Side-chain replacements in a minibinder for a Microvirga DUF6894 protein

The surface covered by the binder consisted of one face of a helix, a nearby strand and a stretch near the C-terminus of the target, a DUF6894 domain-containing protein from Microvirga. It offered hydrophobic side chains bordered by charged and polar ones, and the 83-residue binder met it with helices 1 and 3. All structures and binding effects described here were computed, not measured.

Target sequence: MTTRYYFNLTNGDAFIQDENGIEASSIRAAVVSAMEAVEELRAQSPPNLGQWLGWRVEIVDALGQTVHIIPLDALSPH

Starting binder: SFEEDLRYVEAYKVFKEALKKAIKEGKSEEEVVKYLTKVGKENAKGIYSEEDIEEAIIDVLSRYGYKNAKELAKKVLKAIFAQ

Computed backbone of the complex, before any changes:
């Protein structure tokens, strides 16, 4: 059984909503999917650590509840 | 915590890469169990917790369409920590 999770990006001021989400069997599986998506996004951008200062992914379930947070500024550039 | 997330994702990637290779080589379920056991002993045992290893194997097998992912993961986990 799977549930849809959404990966919203924010730094507290700007907010980028994930309109599509993904199906995942658990929150830990959603974390994996979020990390892979972030790695892909960062691979398409120039390496610039200051660009992501204060940014995070908020993993939101289908009920609109934030169930997990992944800080982007703690990730290393590719 | 974020560090726990990173360690889990690392464990997940170990088994993901192993399963991708096993599928590309056409391994049967029995051969997959043996191969994931070998990879687990070599690259995960003593590095990641038993819980992270079991959950990672379940997660990887589920994503690749194994309907019996929990059953297979239990077999692999038991074999990794046997002996």
């Amino acid at each position: 059984m799977t549930t849809r999770y959404y990966f919203n990006l924010t730094n507290g001021d700007a907010f980028i909503q994930d309109e599509n989400g993904i199906e995942a069997s658990s929150i830990r599986a959603a974390v994996v999917s979020a990390m892979e998506a972030v790695e892909e996004l960062r691979a398409q951008s120039p390496p610039n650590l200051g660009q992501w200062l204060g940014w995070r992914v908020e993993i939101v379930d289908a009920l609109g509840q934030t169930v997990h947070i992944i800080p982007l500024d703690a990730l290393s550039p590719h | 915590s974020f560090e726990e997330d990173l360690r889990y994702v690392e464990a997940y990637k170990v088994f993901k890469e192993a399963l991708k290779k096993a599928i590309k080589e056409g391994k049967s379920e029995e051969e997959v169990v043996k191969y994931l056991t070998k990879v687990g002993k070599e690259n995960a045992k003593g590095i990641y917790s038993e819980e992270d290893i079991e959950e990672a194997i379940i997660d990887v097998l589920s994503r690749y369409g194994y309907k019996n992912a929990k059953e297979l993961a239990k077999k692999v986990l038991k074999a990794i920590f046997a002996q």

Each step made one or more replacements in the template, the best binder up to that point, and was judged against it.

Step 1. Asp5Glu/Tyr12Phe altered two residues of helix 1. Asp5 had rested against the target's Val31 and His68, hydrogen bonding to the latter, while Tyr12 had lain on the target's Val32. The variant was expected to be a much weaker binder, and no reliable pose emerged. Both replacements were conservative, but either the longer acid or the missing hydroxyl could have been responsible.

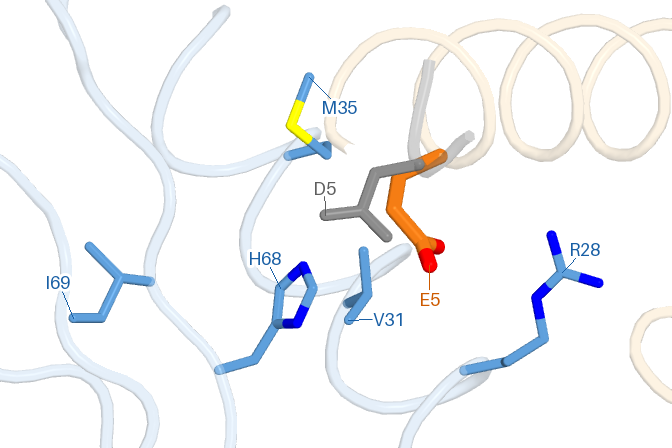
Asp5Glu near the target's Val31 and His68, with the old side chain gray, the new one orange and target residues blue. Only one of the repeated predictions is pictured each time, with dashes for its possible hydrogen bonds; some don't hold up in repeat predictions, and the text doesn't count them.

Step 2. Asp59Trp/Arg63Ile changed helix 3. Asp59 had contacted the target's Ala29, and Arg63 had leaned on the target's Val32 while hydrogen bonding to Ser33 and the backbone of Ala29. A much weaker binder was expected, with no dependable placement on the target. Neither the bulky ring nor the loss of arginine's hydrogen bonds could be singled out as the cause.

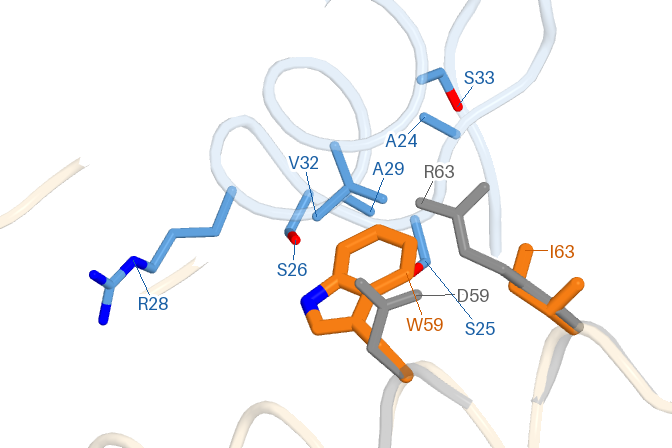
Asp59Trp/Arg63Ile laid onto the template's pose, near the target's Ala29, Val32 and Ser33.

Step 3. Lys13Arg exchanged a helix 1 residue that had formed a salt bridge with the target's Glu39. Predicted binding was essentially unchanged. Arginine made the same bridge, suggesting that either long, positive side chain served here. The template kept lysine.

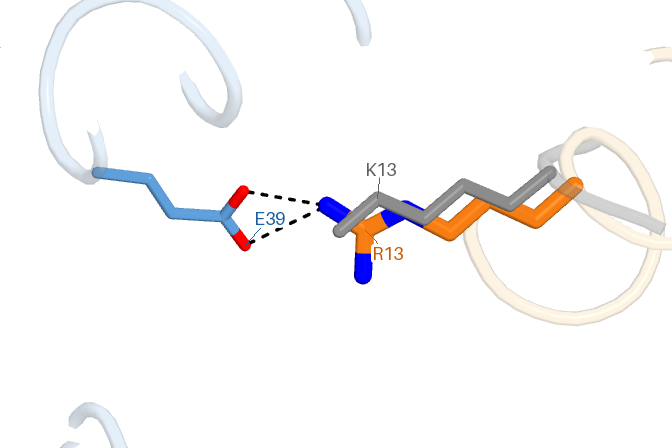
Lys13Arg beside the target's Glu39.

Step 4. Asp52Glu lengthened an acid in helix 3 that had paired with the target's Arg28. The variant was expected to bind about as well as the template and was not adopted. Glutamate only grazed Arg28, so this particular salt bridge seemed dispensable when the negative charge remained.

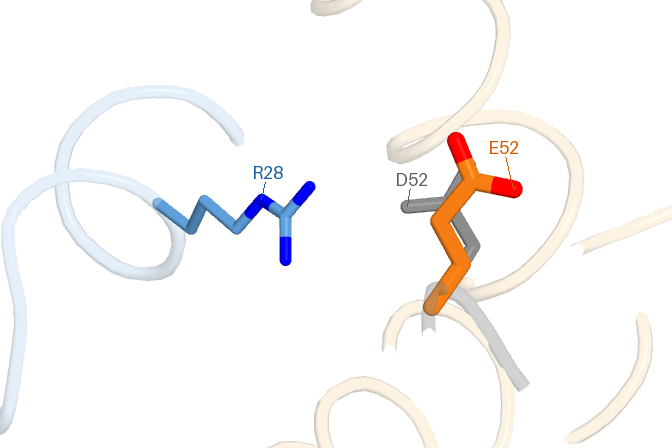
Asp52Glu beside the target's Arg28.

Step 5. Glu4Tyr/Asp5Gln removed two acids from helix 1. Glu4 had only brushed the target's Arg28, whereas Asp5 had contacted the target's Val31 and His68. This pair was expected to give a far weaker binder, and its pose was uncertain. As in step 1, the short Asp5 may have been needed for its hydrogen bond to His68, but a second replacement again obscured the cause.

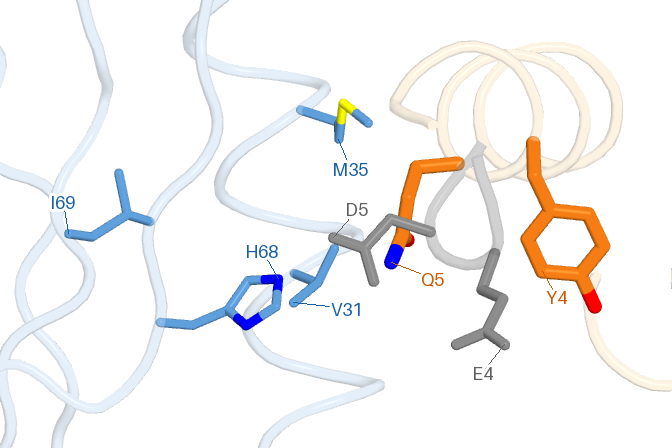
Glu4Tyr/Asp5Gln, with the target's Val31, Met35 and His68.

Step 6. Asp59Trp was made alone, at the position facing the target's Ala29. The expectation was a much weaker binder, with no trustworthy pose. Tryptophan was therefore enough to account for step 2, leaving the effect of Arg63Ile unknown. Its large ring probably fitted poorly where a small acid had approached the target helix.

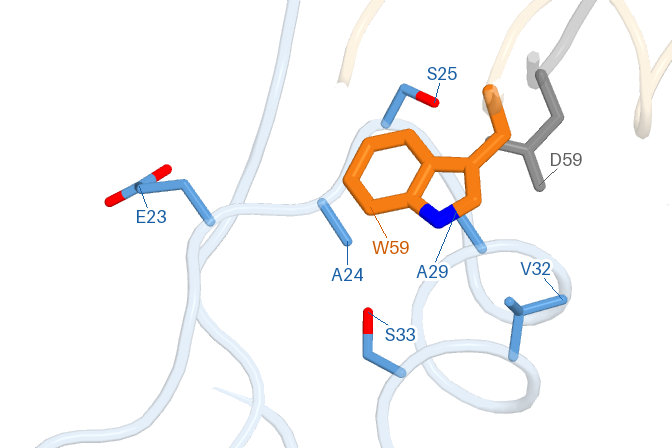
Asp59Trp near the target's Ser25, Ala29 and Val32.

Step 7. Asp52Asn put an amide in place of the acid paired with the target's Arg28. The variant was expected to be a far weaker binder and could not be placed with confidence. Asparagine preserved the size but lost the charge, whereas glutamate in step 4 had done the reverse. Together they suggested that negative charge near Arg28 mattered more than exact geometry.

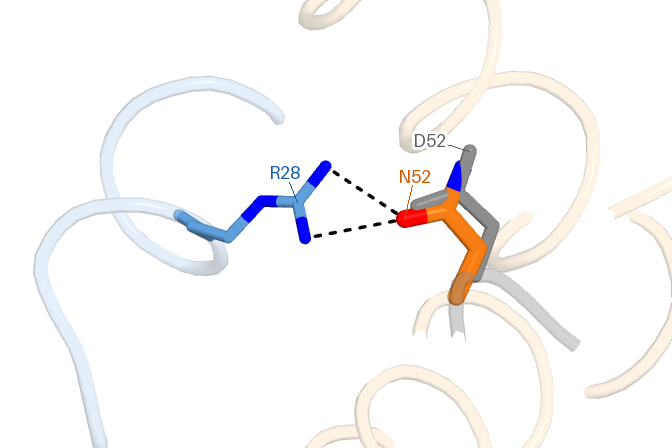
Asp52Asn beside the target's Arg28.

Step 8. Tyr8Glu replaced a helix 1 ring that had lain against the target's Arg28 and Val32. A weaker binder was expected. The modelled pose changed, leaving Glu8 in faint contact with the target's Pro77 and His78. An acid might have seemed a natural partner for Arg28, but the ring's broad packing surface apparently did more to hold the binder in place.

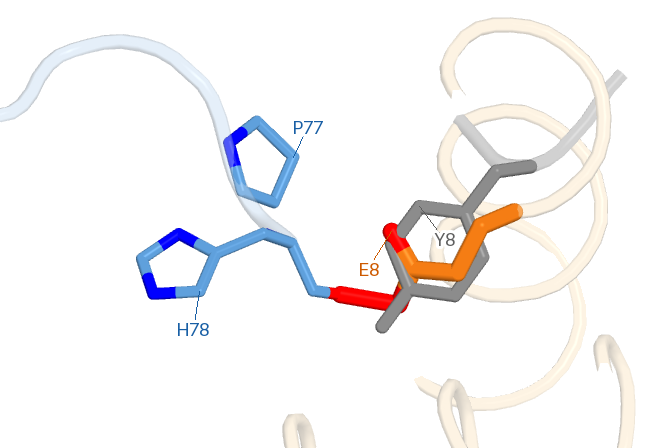
Tyr8Glu near the target's Pro77 and His78, with the old binder laid onto the new pose.

Step 9. Phe2Glu/Tyr8Arg exchanged two aromatic residues for charged ones. Phe2, at the start of helix 1, had covered the target's Met35, Ile70, Pro71, Ala74 and Leu75, and Tyr8 had covered its Arg28 and Val32. The result was expected to be a weaker binder. The pose shifted, and neither new residue kept a lasting target contact. Lost hydrophobic packing was the likely reason, although the share of each replacement was unknown.

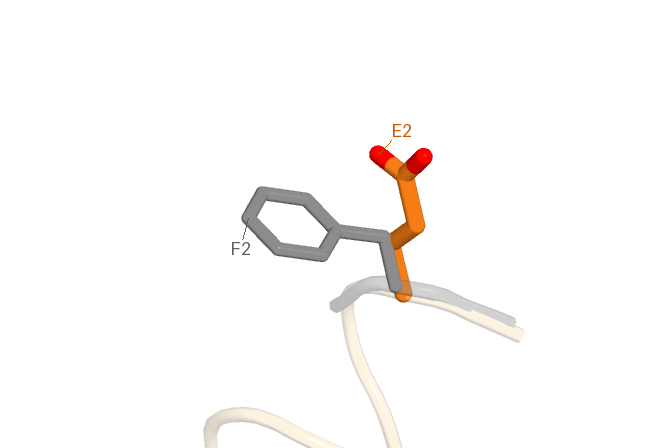
Phe2Glu, with the old binder laid onto the new pose and no target residue close enough to draw.

Step 10. Lys27Met changed a binder loop residue that had no persistent contact with the target. Binding was predicted to stay much the same, and the template was retained. Methionine also stayed clear of the target. Elsewhere, the binder's Phe2 lost its contact with the target's Ile70, at no evident cost.

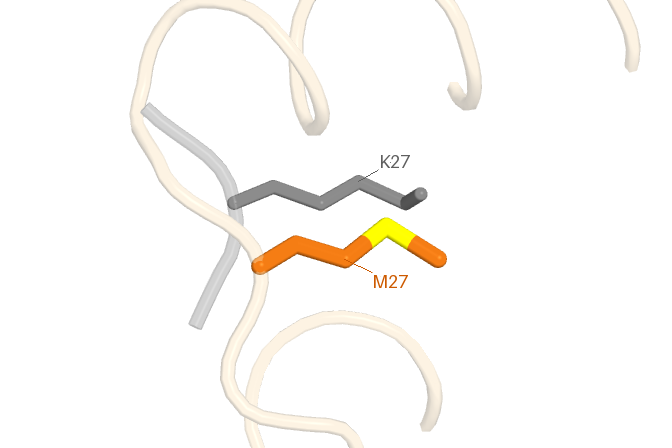
Lys27Met, with no target residue near enough to show.

Step 11. Tyr12His/Asp59Lys altered the residues resting on the target's Val32 and Ala29, respectively. The variant was expected to be a much weaker binder, and no convincing pose was found. Histidine offered a smaller, more polar ring, and lysine brought positive charge toward the target's Arg28. Either could have disturbed the interface.

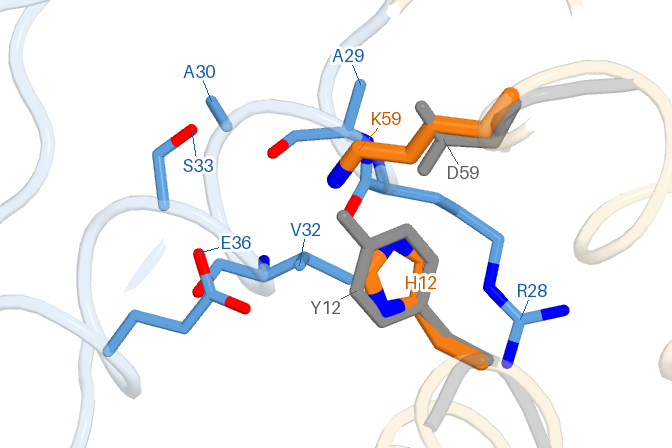
Tyr12His/Asp59Lys laid onto the template's pose, near the target's Arg28, Ala29 and Val32.

Step 12. Tyr12Asp replaced only the ring lying on the target's Val32. A far weaker binder was expected, again without a reliable pose. Aspartate probably left the valine uncovered and may have been repelled by the target's nearby Glu36. This established the sensitivity of position 12, though it did not show whether phenylalanine or histidine alone would have been tolerated.

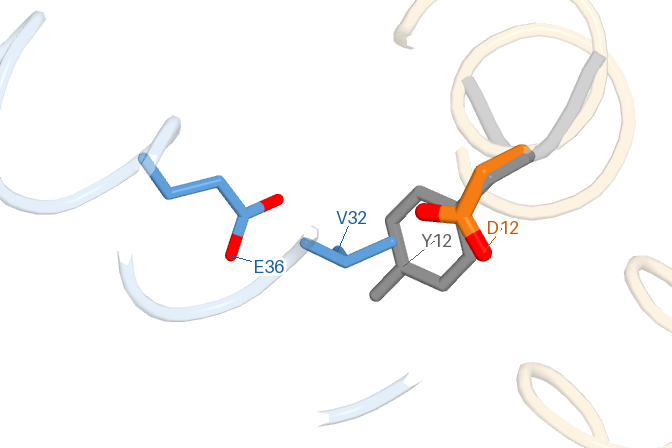
Tyr12Asp laid onto the template's pose, near the target's Val32 and Glu36.

Step 13. Leu6Asp changed a helix 1 residue that had only lightly touched the target's Met35 and Leu75. The variant was expected to be a much weaker binder, with no well-defined position on the target. Despite leucine's sparse contacts, its surroundings were hydrophobic, and shielding a charge from water there was probably costly.

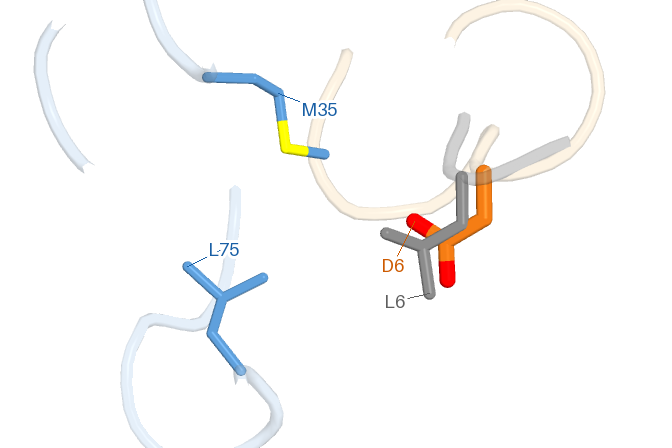
Leu6Asp laid onto the template's pose, near the target's Met35 and Leu75.

Step 14. Ile58Asn replaced a helix 3 residue with no sustained target contact. This variant was expected to be a stronger binder and became the template. Asn58 made no steady contact either, but the binder's Asp59 gained hydrogen bonds to the target's Ser25 and Ser26. The binder's Arg63 gave up the target's Ala29, Val32 and Ser33 for a salt bridge with Glu36. The benefit thus appeared indirect, perhaps arising from a small adjustment of helix 3 that better matched polar partners.

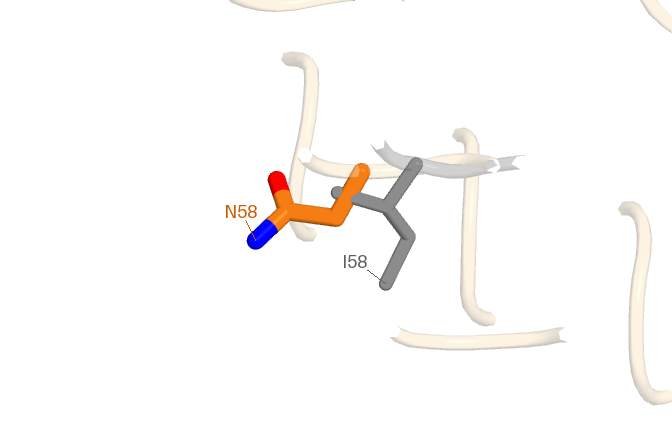
Ile58Asn, with no target residue within drawing range.

Step 15. Glu3Ser/Asp59Met was made on this template. Glu3, in helix 1, had no steady partner on the target, while Asp59 had contacted the target's Ala29 and hydrogen bonded to Ser25 and Ser26. The pair was expected to produce a far weaker binder, and the pose could not be trusted. Methionine could not replace the carboxylate's hydrogen bonds, which made it the likelier cause, but Glu3Ser may have contributed.

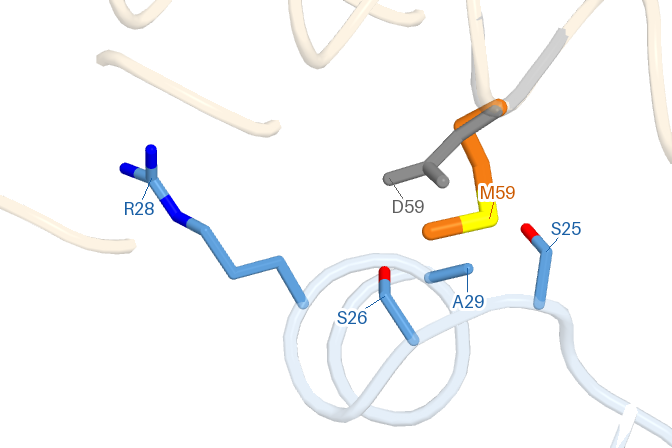
Asp59Met laid onto the template's pose, near the target's Ser25, Ser26 and Ala29.

Step 16. Leu6Tyr enlarged a side chain that had just reached the target's Met35. The variant was expected to be a weaker binder. Tyrosine settled against the target's Met35 and Pro77, while the binder's Phe2 lost contact with Met35 and Ile70. The ring may have crowded its neighbour. Taken with step 13, this suggested that position 6 suited a hydrophobic residue of moderate size.

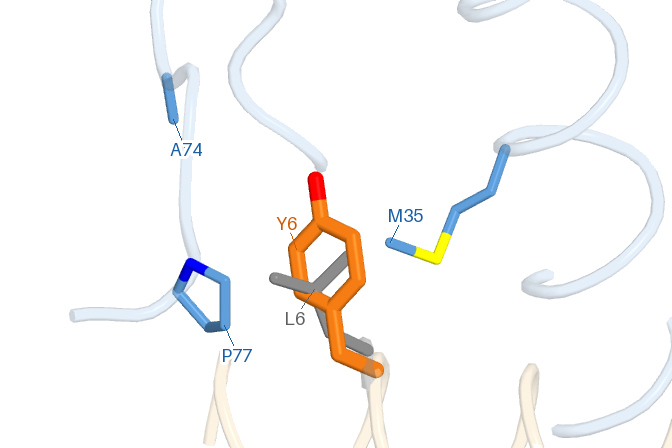
Leu6Tyr near the target's Met35, Ala74 and Pro77.

Step 17. Glu3Met changed only position 3, which had no lasting contact with the target. A weaker binder was expected. Methionine found no steady partner either, so the contacts did not explain the decline.

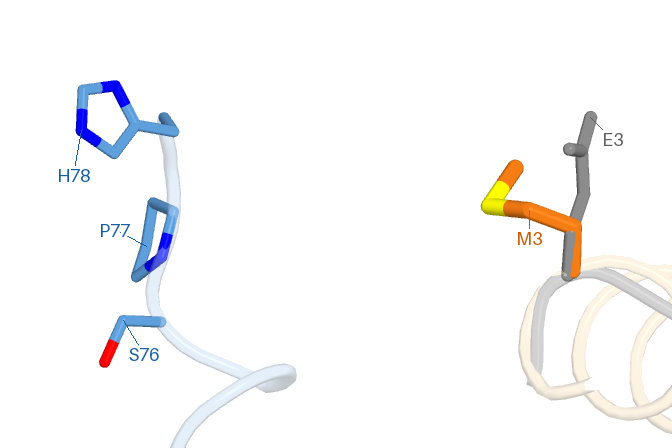
Glu3Met, with the target's Ser76, Pro77 and His78.

Step 18. Phe2Leu/Tyr35Phe combined replacements in helices 1 and 2. Phe2 had spanned the target's Met35, Ile70, Pro71, Ala74 and Leu75, whereas the binder's Tyr35 had no regular target contact. The variant was expected to be a stronger binder and became the template. Leu2 contacted only the target's Ala74 and Leu75, and Phe35 remained without a partner. Leucine may have fitted more comfortably, or phenylalanine may have improved the binder's own packing, but the two effects were not separated.

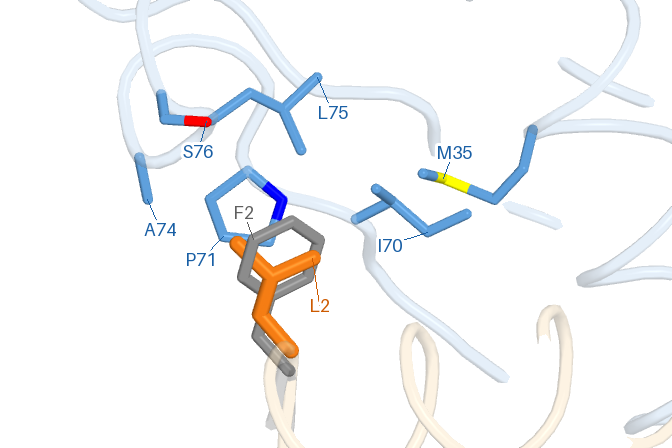
Phe2Leu among the target's Met35, Ile70, Pro71, Ala74 and Leu75.

The best design carried Phe2Leu/Tyr35Phe/Ile58Asn. It was expected to be a much stronger binder than the starting design, and its interface was modelled with confidence.

Final binder: SLEEDLRYVEAYKVFKEALKKAIKEGKSEEEVVKFLTKVGKENAKGIYSEEDIEEAINDVLSRYGYKNAKELAKKVLKAIFAQ

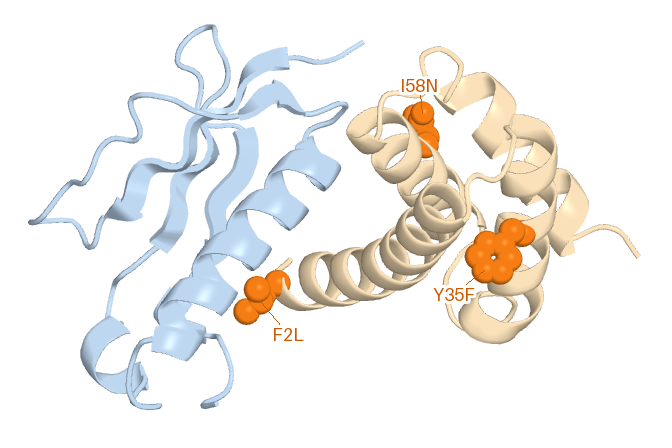
The final complex, with the target pale blue, the binder pale orange and the side chains that differ from the start as orange spheres.

Against this target, the predictions favored hydrophobic packing along binder helix 1. Leu2 covered the target's Ala74 and Leu75, Leu6 and Val9 met its Met35, and Tyr8, Val9 and Tyr12 gathered around its Val32. Charged and polar contacts bordered this patch. The binder's Asp52 and Glu55 paired with the target's Arg28, Lys16 and Arg63 with its Glu36, and Asp59 with its Ser25 and Ser26. The binder's Asp5 hydrogen bonded to the target's His68, although it was never changed alone.

The predictions favored keeping tyrosines at binder positions 8 and 12, a moderate hydrophobic side chain at 6, a negative charge at 52 and a small acid at 59. They disfavored acids at 6, 8 and 12, large rings at 6 and 59, and a neutral amide at 52. Positions without direct contacts also deserved attention, since asparagine at 58 improved predicted binding and methionine at 3 reduced it.